Scientist: This site on nuclear transport factor 2 from Halieaceae mixes oily side chains on helices and strands with acidic loops. How does a nanobody suit both?

Target: MDYAKAAAAVQQYMDGLTGEDVSVIVDLYADDAQIEDPIGSDIVSGREAITQFYGGVLANIKGAELSGPIRVAANEVAFPFQITIGAGDAPMYMDIIDVFKFNDEGKVVLMRAFWGPENTRS

Starting nanobody: EVQLQASGGGLVQAGGSLRLSCAASRSTEGAVFQGWYRQAPGKQRELVASIRSRGSTYYPDSVKGRFAISRDNAENTVYLQMNSLKPEDTAVYYCNTVLHRFEIFWGQGTQVTVSS

Modelled complex:
């Protein structure tokens, strides 16, 4: 996987998380892609389920930004980021590492997310 | 929207016990995890107990063996049993429920004060 293409996919993901159009995120995924978020959860499979996974919850996100450099190896990218949920006097933060695995067409076929109770802050 | 109400805090002597409750306004069955956190003045909020959807629990070393998290799905309530309390356990305690990484709900804090 070319570093520049992986970085562009990650930036599109960040933009989609703070945008209003779920298709920005869903377009990153292959039709038969899978999501495990967080690791140990039931697998979300296929475009319809992935659209539902992101649909309706983007309005909760008030911010998303990389918290460090991306790492690219083989056909995968791992990236650390923080999301901000809610506003006012009790904002909520989640520190996450996601990994995208790409197919030969540059689409995400597997997303694995690493986060747990220690990564939630307010 | 899930509203969480934490209760059960108070003043207790060192060596004593308290049970905290976190009541949810509706079912949280299937949440990714639910947890108890504490925050002393001037410090960051820290995890003290968590329970995952399948029931596995976690405790940091500072409270392991003294604190126990449990869940009653019929009552939509998560509990924190705190035994052998120490003055360093003095903090505001918060509960949360995480339905999705984009859906995190926090309760208001309940003060626990442990006198020596």
């Amino acid at each position: 996987m070319d570093y520049a293409k992986a970085a562009a996919a990650v930036q599109q993901y960040m933009d989609g998380l703070t945008g209003e159009d779920v298709s920005v995120i869903v377009d990153l995924y292959a039709d038969d892609a899978q999501i495990e978020d967080p690791i140990g959860s039931d697998i979300v499979s296929g475009r319809e389920a992935i659209t539902q996974f992101y649909g309706g919850v983007l309005a909760n996100i008030k911010g998303a930004e990389l918290s460090g450099p991306i790492r690219v190896a083989a056909n995968e990218v791992a990236f650390p980021f923080q999301i901000t949920i809610g506003a006012g006097d009790a904002p909520m933060y989640m520190d996450i590492i996601d990994v995208f695995k790409f197919n030969d067409e540059g689409k995400v076929v597997l997303m694995r997310a690493f986060w747990g109770p220690e990564n939630t802050r307010s | 929207e899930v509203q969480l109400q934490a209760s059960g805090g108070g003043l207790v002597q060192a060596g004593g016990s308290l049970r905290l409750s976190c009541a949810a306004s509706r079912s949280t069955e299937g949440a990714v995890f639910q947890g108890w956190y504490r925050q002393a003045p001037g410090k960051q909020r820290e995890l003290v107990a968590s329970i995952r959807s399948r029931g596995s629990t976690y405790y940091p070393d500072s409270v392991k063996g003294r604190f126990a998290i449990s869940r009653d799905n019929a009552e939509n309530t998560v509990y924190l049993q705190m035994n052998s309390l120490k003055p360093e356990d003095t903090a505001v305690y918060y509960c949360n429920t995480v339905l999705h990484r984009f859906e995190i709900f926090w309760g208001q804090g309940t003060q626990v004060t442990v006198s020596s």

Colleague: Binding here is judged from computed structures, with nothing measured. Each step mutates the parent, the best design so far. Mutated residues are the nanobody's, and the residues they touch are the target's. Numbering is sequential along each chain.

Scientist: Take Phe102Val + Ile104Met + Phe105Met, in CDR3. Phe102 packs against target Leu17, Tyr54, Val57, Ile61 and Ile83, Ile104 against Ile85, Met92 and Met94, and Phe105 has no steady partner.

Colleague: Predicted binding is weaker. Val102 reaches only Val57, Asn60 and Ile85, and Met104 loses Met94, probably leaving the hydrophobic pocket underfilled.

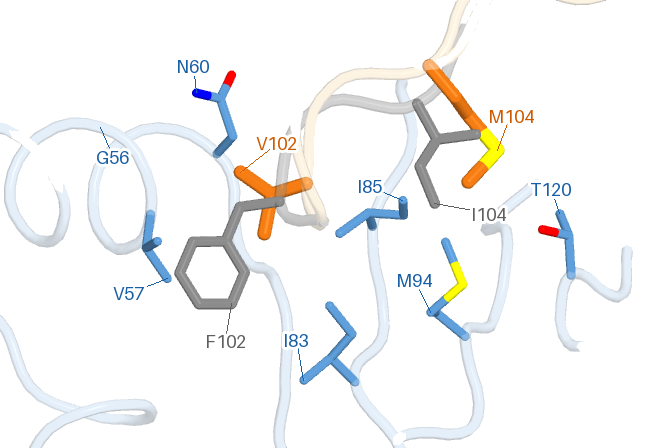
Phe102Val + Ile104Met near target Val57, Ile83 and Ile85, with old side chains gray, new ones orange and target residues blue. Each close-up shows one of several predicted models, with close polar atoms joined by dashes; some don't hold up in repeat predictions, and the text doesn't count them.

Scientist: What about Ser50Asp + Arg52Tyr + Glu103Lys? In CDR2, Ser50 touches target Pro117 and Arg52 grazes it, while Glu103 meets Val57.

Colleague: That is a poorer predicted binder, with no reliable placement on the target, so the cause is unclear.

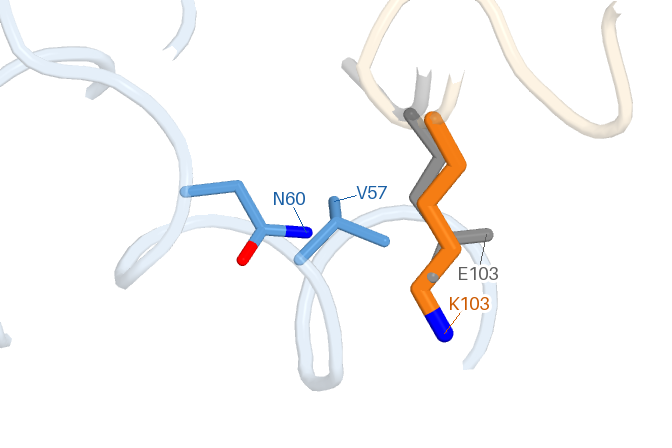
Glu103Lys beside target Val57 and Asn60.

Scientist: And Phe33Arg + Ile104Pro + Phe105Tyr? Phe33, in CDR1, covers target Trp115, Gly116 and Pro117, and Ile104 lies on the strands.

Colleague: Predicted binding is far weaker, and the docking is uncertain. Charge on a nonpolar patch and proline's backbone restraint are both plausible causes.

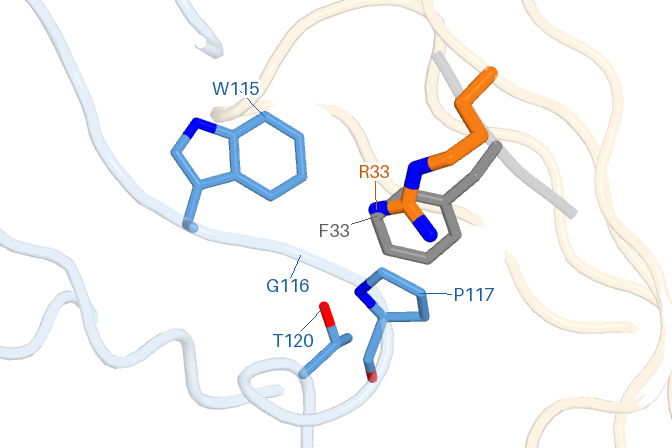
Phe33Arg beside target Trp115, Gly116 and Pro117.

Scientist: Phe33Leu + Asn96Gln + Phe102Trp + Glu103Asp changes both contacting rings. Asn96 only brushes target Thr120.

Colleague: It is predicted to weaken binding. Leu33 keeps only Pro117, and Trp102 meets Phe53 but loses Leu17, Val57 and Ile83. Asp103's new hydrogen bond to Asn60 apparently cannot compensate.

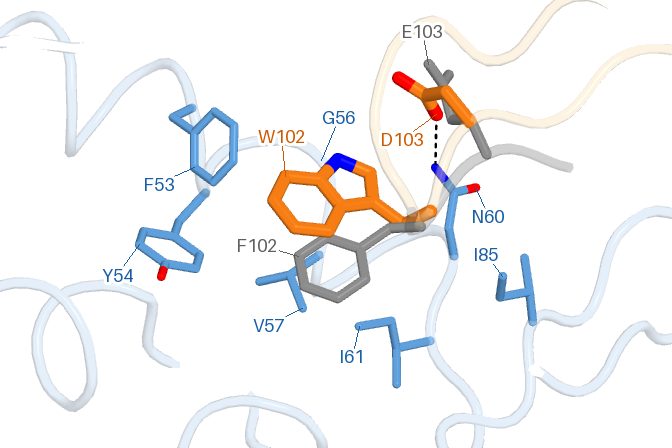
Phe102Trp + Glu103Asp among target Phe53, Tyr54 and Asn60.

Scientist: Arg54Gly alone? That CDR2 arginine skims target Gly40 and Asp42.

Colleague: Predicted binding is essentially unchanged. Glycine makes no steady contact, so the arginine seems to add little here.

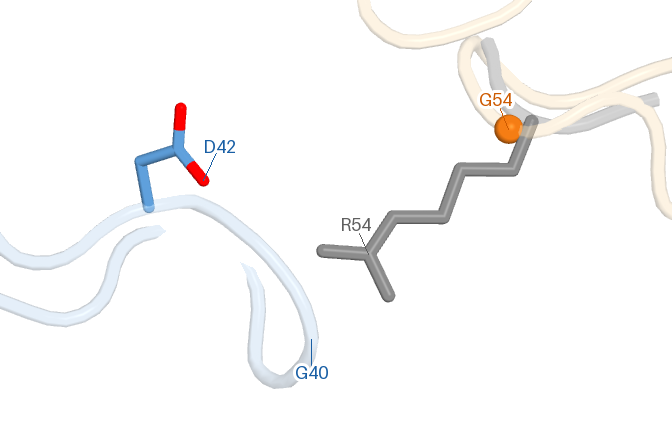
Arg54Gly near target Gly40 and Asp42.

Scientist: Consider Phe33Tyr + Val98Leu + His100Arg. Val98, like Phe33, touches target Trp115, while His100 rests on Phe53 and Val57 and hydrogen-bonds to Phe53's backbone.

Colleague: It is predicted to bind much more weakly. No dependable arrangement emerges, though larger side chains might crowd this loop conformation.

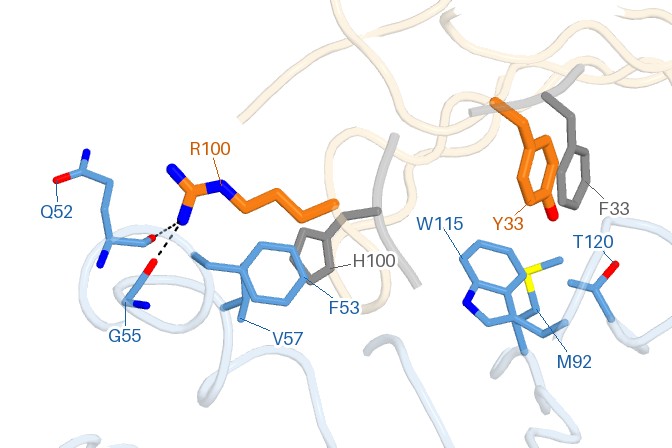
His100Arg + Phe33Tyr with target Phe53, Val57 and Trp115.

Scientist: Asn96Gln + Phe102Pro + Phe105Met? Of these, only Phe102 is well engaged, filling the pocket and bonding through its backbone to target Asn60.

Colleague: Predicted binding is weaker. Pro102 retains only Val57, and nanobody Ile104 slips off Met92. Proline lacks both the ring's reach and a backbone NH, which may explain it.

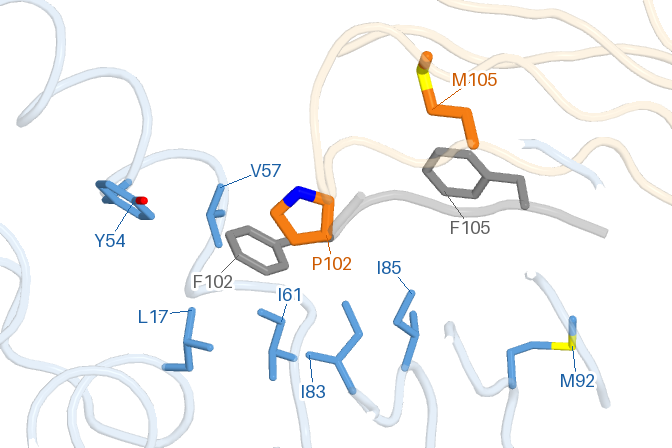
Phe102Pro + Phe105Met with target Val57, Ile61 and Met92.

Scientist: Next is Val98Ile + His100Glu + Arg101Ala. His100 holds the helix. Arg101 forms salt bridges with target Asp37 and Asp98, hydrogen-bonds to Tyr13, and lies against Ile96 and Trp115.

Colleague: This is predicted to strengthen binding and becomes the parent. The binder shifts: Ala101 sits on Phe53, Gly56 and Val57, its backbone bonding to Asn60, while Glu100 has no steady partner and Ile98 keeps Trp115. Nanobody Phe102 trades Leu17 and Tyr54 for Ile96 and Trp115. Its ring may suit that space better than arginine, which is costly to strip of water.

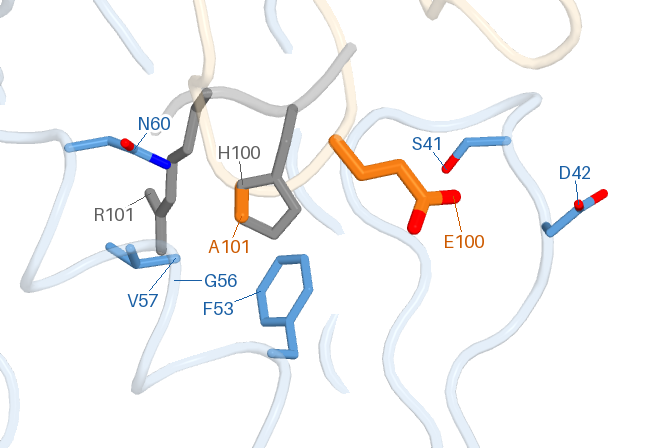
Arg101Ala + His100Glu near target Phe53, Val57 and Asn60, with the old binder laid onto the new pose.

Scientist: Then Phe33Tyr + Gln34Asp + Glu100Arg + Phe102Tyr? Both rings now touch target Trp115, while Gln34 and Glu100 lack steady contacts.

Colleague: Predicted binding is stronger, and all four carry forward. Tyr102 keeps its packing and hydrogen-bonds to Asp37 and Trp115, and Tyr33 bonds to Trp115's backbone. Arg100 grazes Asp42, and Asp34 stays unengaged. The hydroxyls plausibly help by satisfying polar groups beside oily surface, though neither is isolated.

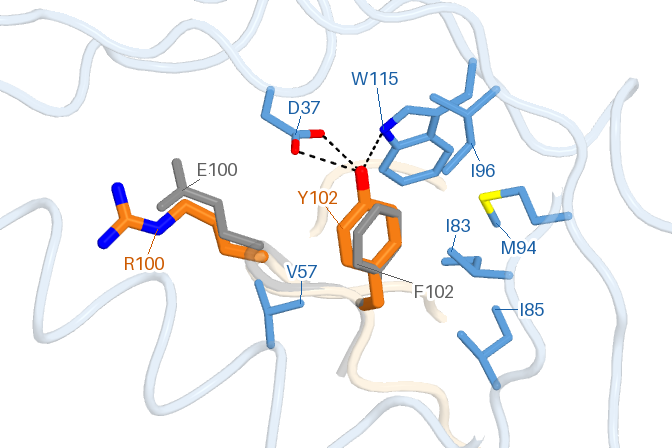
Phe102Tyr + Glu100Arg with target Asp37, Ile96 and Trp115.

Scientist: How about Arg54Tyr + Tyr102Leu + Glu103Gln + Ile104Val? Besides the pocket tyrosine, Arg54 now bonds to target Gly40's backbone, Glu103 touches Asn60, and Ile104 covers Ile85 and Met92.

Colleague: The result is a poorer predicted binder. Leu102 cannot make the tyrosine's hydrogen bonds, Val104 loses Met92, and Tyr54 merely brushes Gly40. Each loss could contribute.

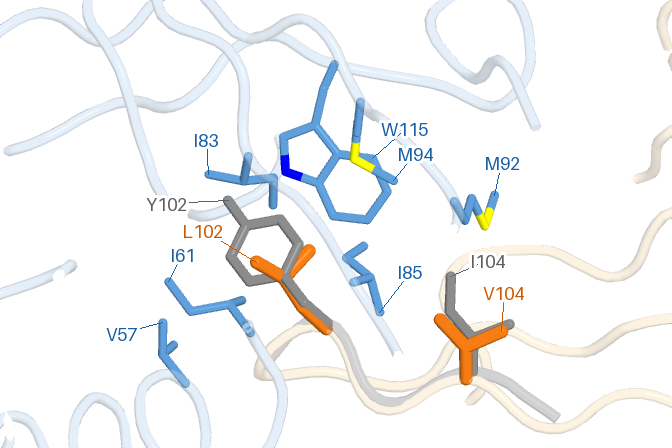
Tyr102Leu + Ile104Val among target Ile85, Met92 and Trp115.

Scientist: Arg52Val + Tyr58Trp + Tyr102His? Arg52 now forms a salt bridge with target Glu118, Tyr58 leans on that glutamate, and Tyr102 bonds to Asp37.

Colleague: It is predicted to weaken binding sharply, leaving no trustworthy placement. Histidine may be too short and polar for the pocket.

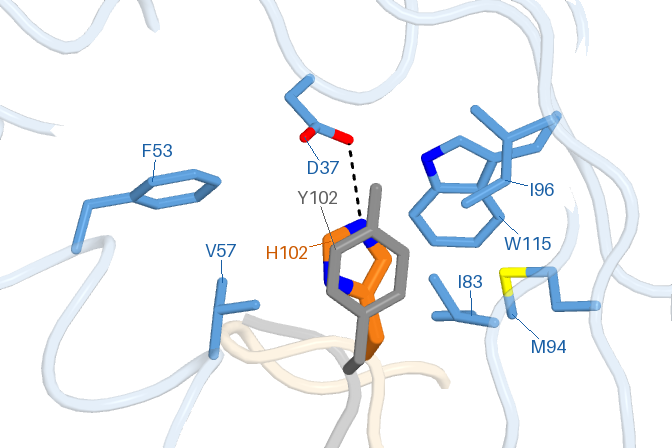
Tyr102His near target Asp37, Met94 and Trp115.

Scientist: Tyr33Leu + Ser50Trp + Tyr58Phe? These residues line the target's stretch from Trp115 to Glu118.

Colleague: Predicted binding is much weaker. Leu33 loses the hydrogen bond, Gly116 and Pro117, while Phe58 keeps Glu118. Trp50 still touches Pro117, but its bulk may obstruct a close fit.

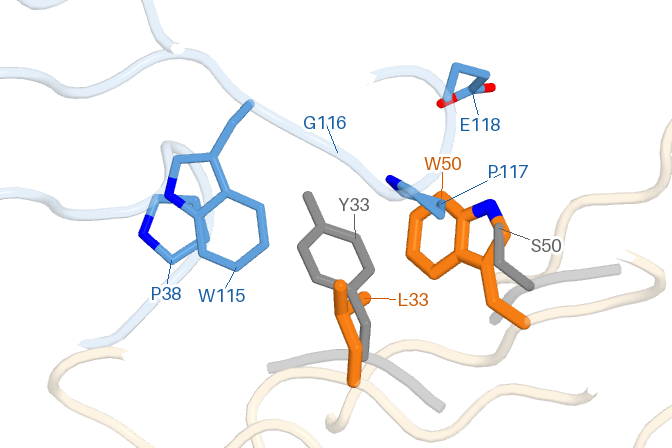
Tyr33Leu + Ser50Trp along target Trp115, Pro117 and Glu118.

Scientist: And Tyr33Trp + Arg54Lys + Tyr58Phe, where the parent touches target Trp115, Gly40 and Glu118 respectively?

Colleague: Predicted binding holds about level. Trp33 loses the hydrogen bond but keeps the packing and adds Thr120, while Lys54 and Phe58 preserve their contacts. A broad ring at 33 seems to matter more than a hydroxyl.

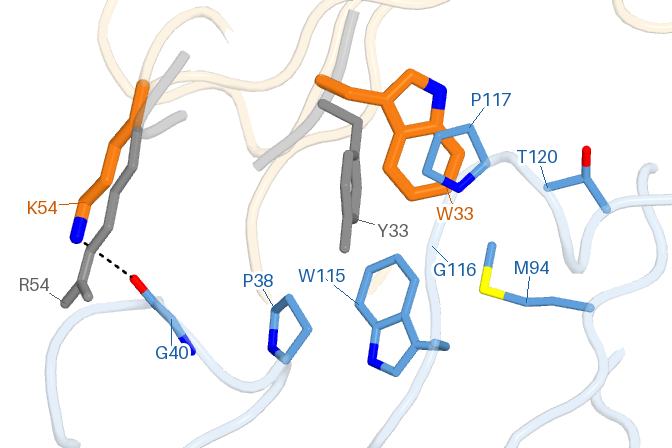
Tyr33Trp + Arg54Lys with target Gly40, Trp115 and Thr120.

Scientist: Val32Leu + Arg52Ser + Ala101Tyr? Val32 touches target Pro38 and Trp115, Arg52 pairs with Glu118, and Ala101 lies on the helix.

Colleague: There is little change in predicted binding. Leu32 and Tyr101 keep the same partners, and Ser52 gives up the salt bridge, which therefore looks dispensable.

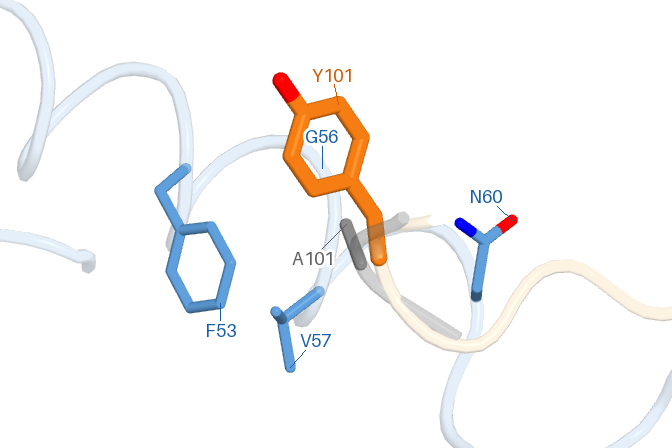
Ala101Tyr against target Phe53, Gly56 and Val57.

Scientist: Take Tyr33Trp + Ser53Arg + Arg54Asn + Tyr102Thr. Ser53 has no steady partner, Arg54 holds target Gly40, and both tyrosines bond to Trp115.

Colleague: That is a far poorer predicted binder. Arg53 takes over Gly40 and Trp33 still packs, but the binder shifts, with Thr102 on the helix at Phe53, Gly56 and Val57. Vacating the pocket is the likeliest cost.

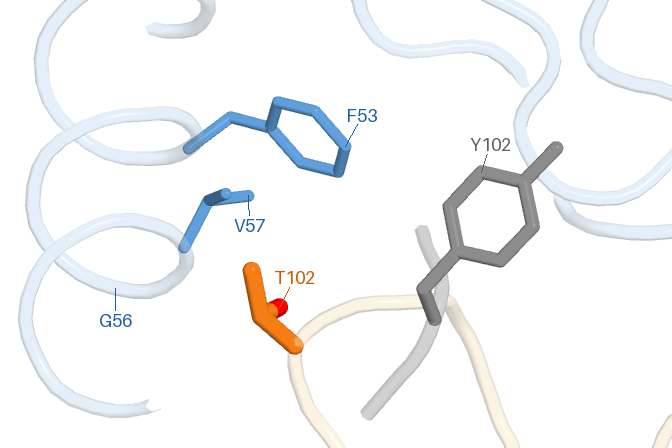
Tyr102Thr near target Phe53, Gly56 and Val57, with the old binder laid onto the new pose.

Scientist: Arg100Phe + Ala101Tyr + Glu103Thr + Ile104Lys? In order, the old residues meet target Asp42 lightly, the helix, Asn60, and Ile85 with Met92.

Colleague: It is predicted to bind far more weakly, and its position is unresolved. Tyr101 is tolerated earlier, so lysine's charge on the oily strands is a likelier suspect.

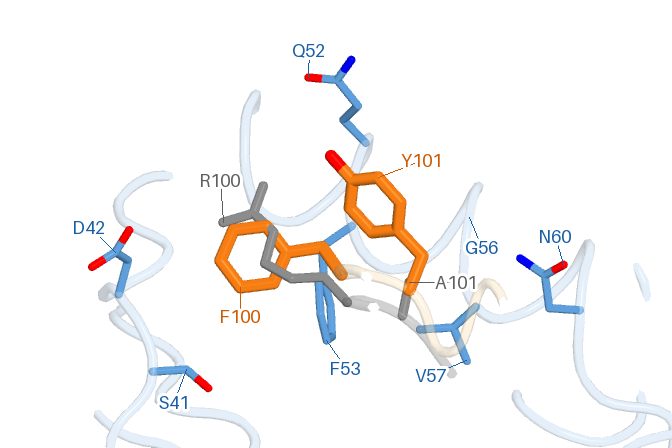
Ala101Tyr + Arg100Phe near target Asp42, Phe53 and Val57.

Scientist: Ser50Leu + Arg54Ser + Ile98Val + Tyr102Phe? The old residues touch target Pro117, Gly40, Trp115 and the pocket respectively.

Colleague: Predicted binding is much weaker. Phe102 still packs but cannot bond to Asp37 or Trp115, and Ser54 loses Gly40. Leu50 keeps Pro117 while nanobody Leu47 loses it, suggesting crowding as well.

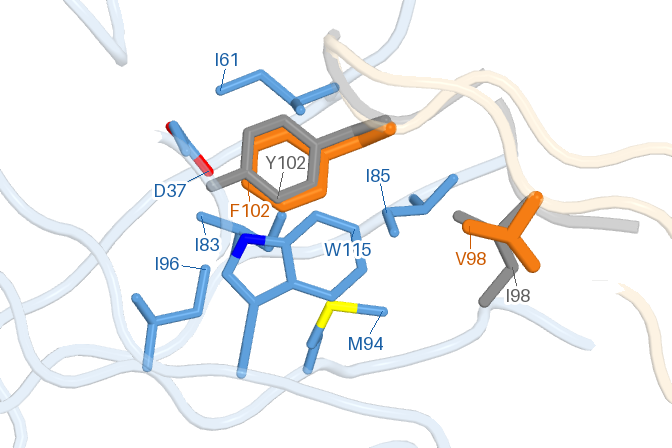
Tyr102Phe + Ile98Val with target Asp37, Ile96 and Trp115.

Scientist: And Ile98Asp alone, where isoleucine rests against target Trp115?

Colleague: It is predicted to bind more tightly and is kept. The aspartate only grazes Trp115, and nanobody Ala101 loses Gly56, so the contacts do not explain the gain.

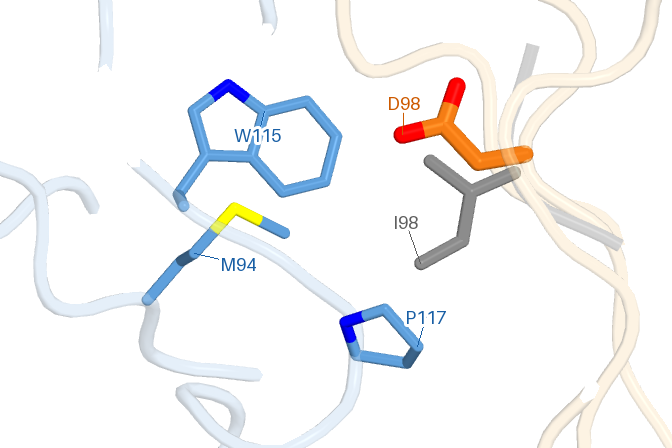
Ile98Asp near target Met94, Trp115 and Pro117.

Scientist: Which design is best overall?

Colleague: That one, with a confidently modelled interface and far stronger predicted binding than the start. It carries Phe33Tyr + Gln34Asp + Val98Asp + His100Arg + Arg101Ala + Phe102Tyr.

Final nanobody: EVQLQASGGGLVQAGGSLRLSCAASRSTEGAVYDGWYRQAPGKQRELVASIRSRGSTYYPDSVKGRFAISRDNAENTVYLQMNSLKPEDTAVYYCNTDLRAYEIFWGQGTQVTVSS

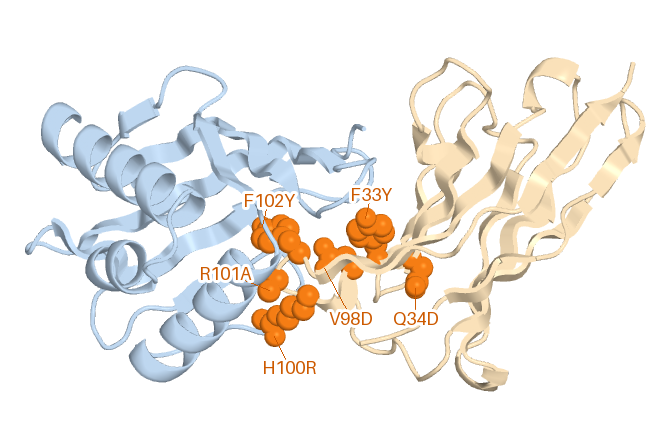
The final complex, target pale blue and binder pale orange, with side chains that differ from the start as orange spheres.

Scientist: So what does this target want?

Colleague: The predictions favor tyrosine at nanobody position 102, filling the hydrophobic pocket and bonding to target Asp37 and Trp115. They favor an aromatic ring at 33 over target Trp115 and Pro117, and isoleucine at 104 on Ile85 and Met92. At 101, alanine or tyrosine can lie on the helix with a backbone bond to target Asn60. Aspartate beats isoleucine at 98, while the arginines at 52 and 54 look replaceable.

The predictions disfavor shrinking 102, losing the ring at 33, adding bulk at 50, and putting charge or proline at 104. Those warnings all come from combined mutations, so individual blame remains an inference.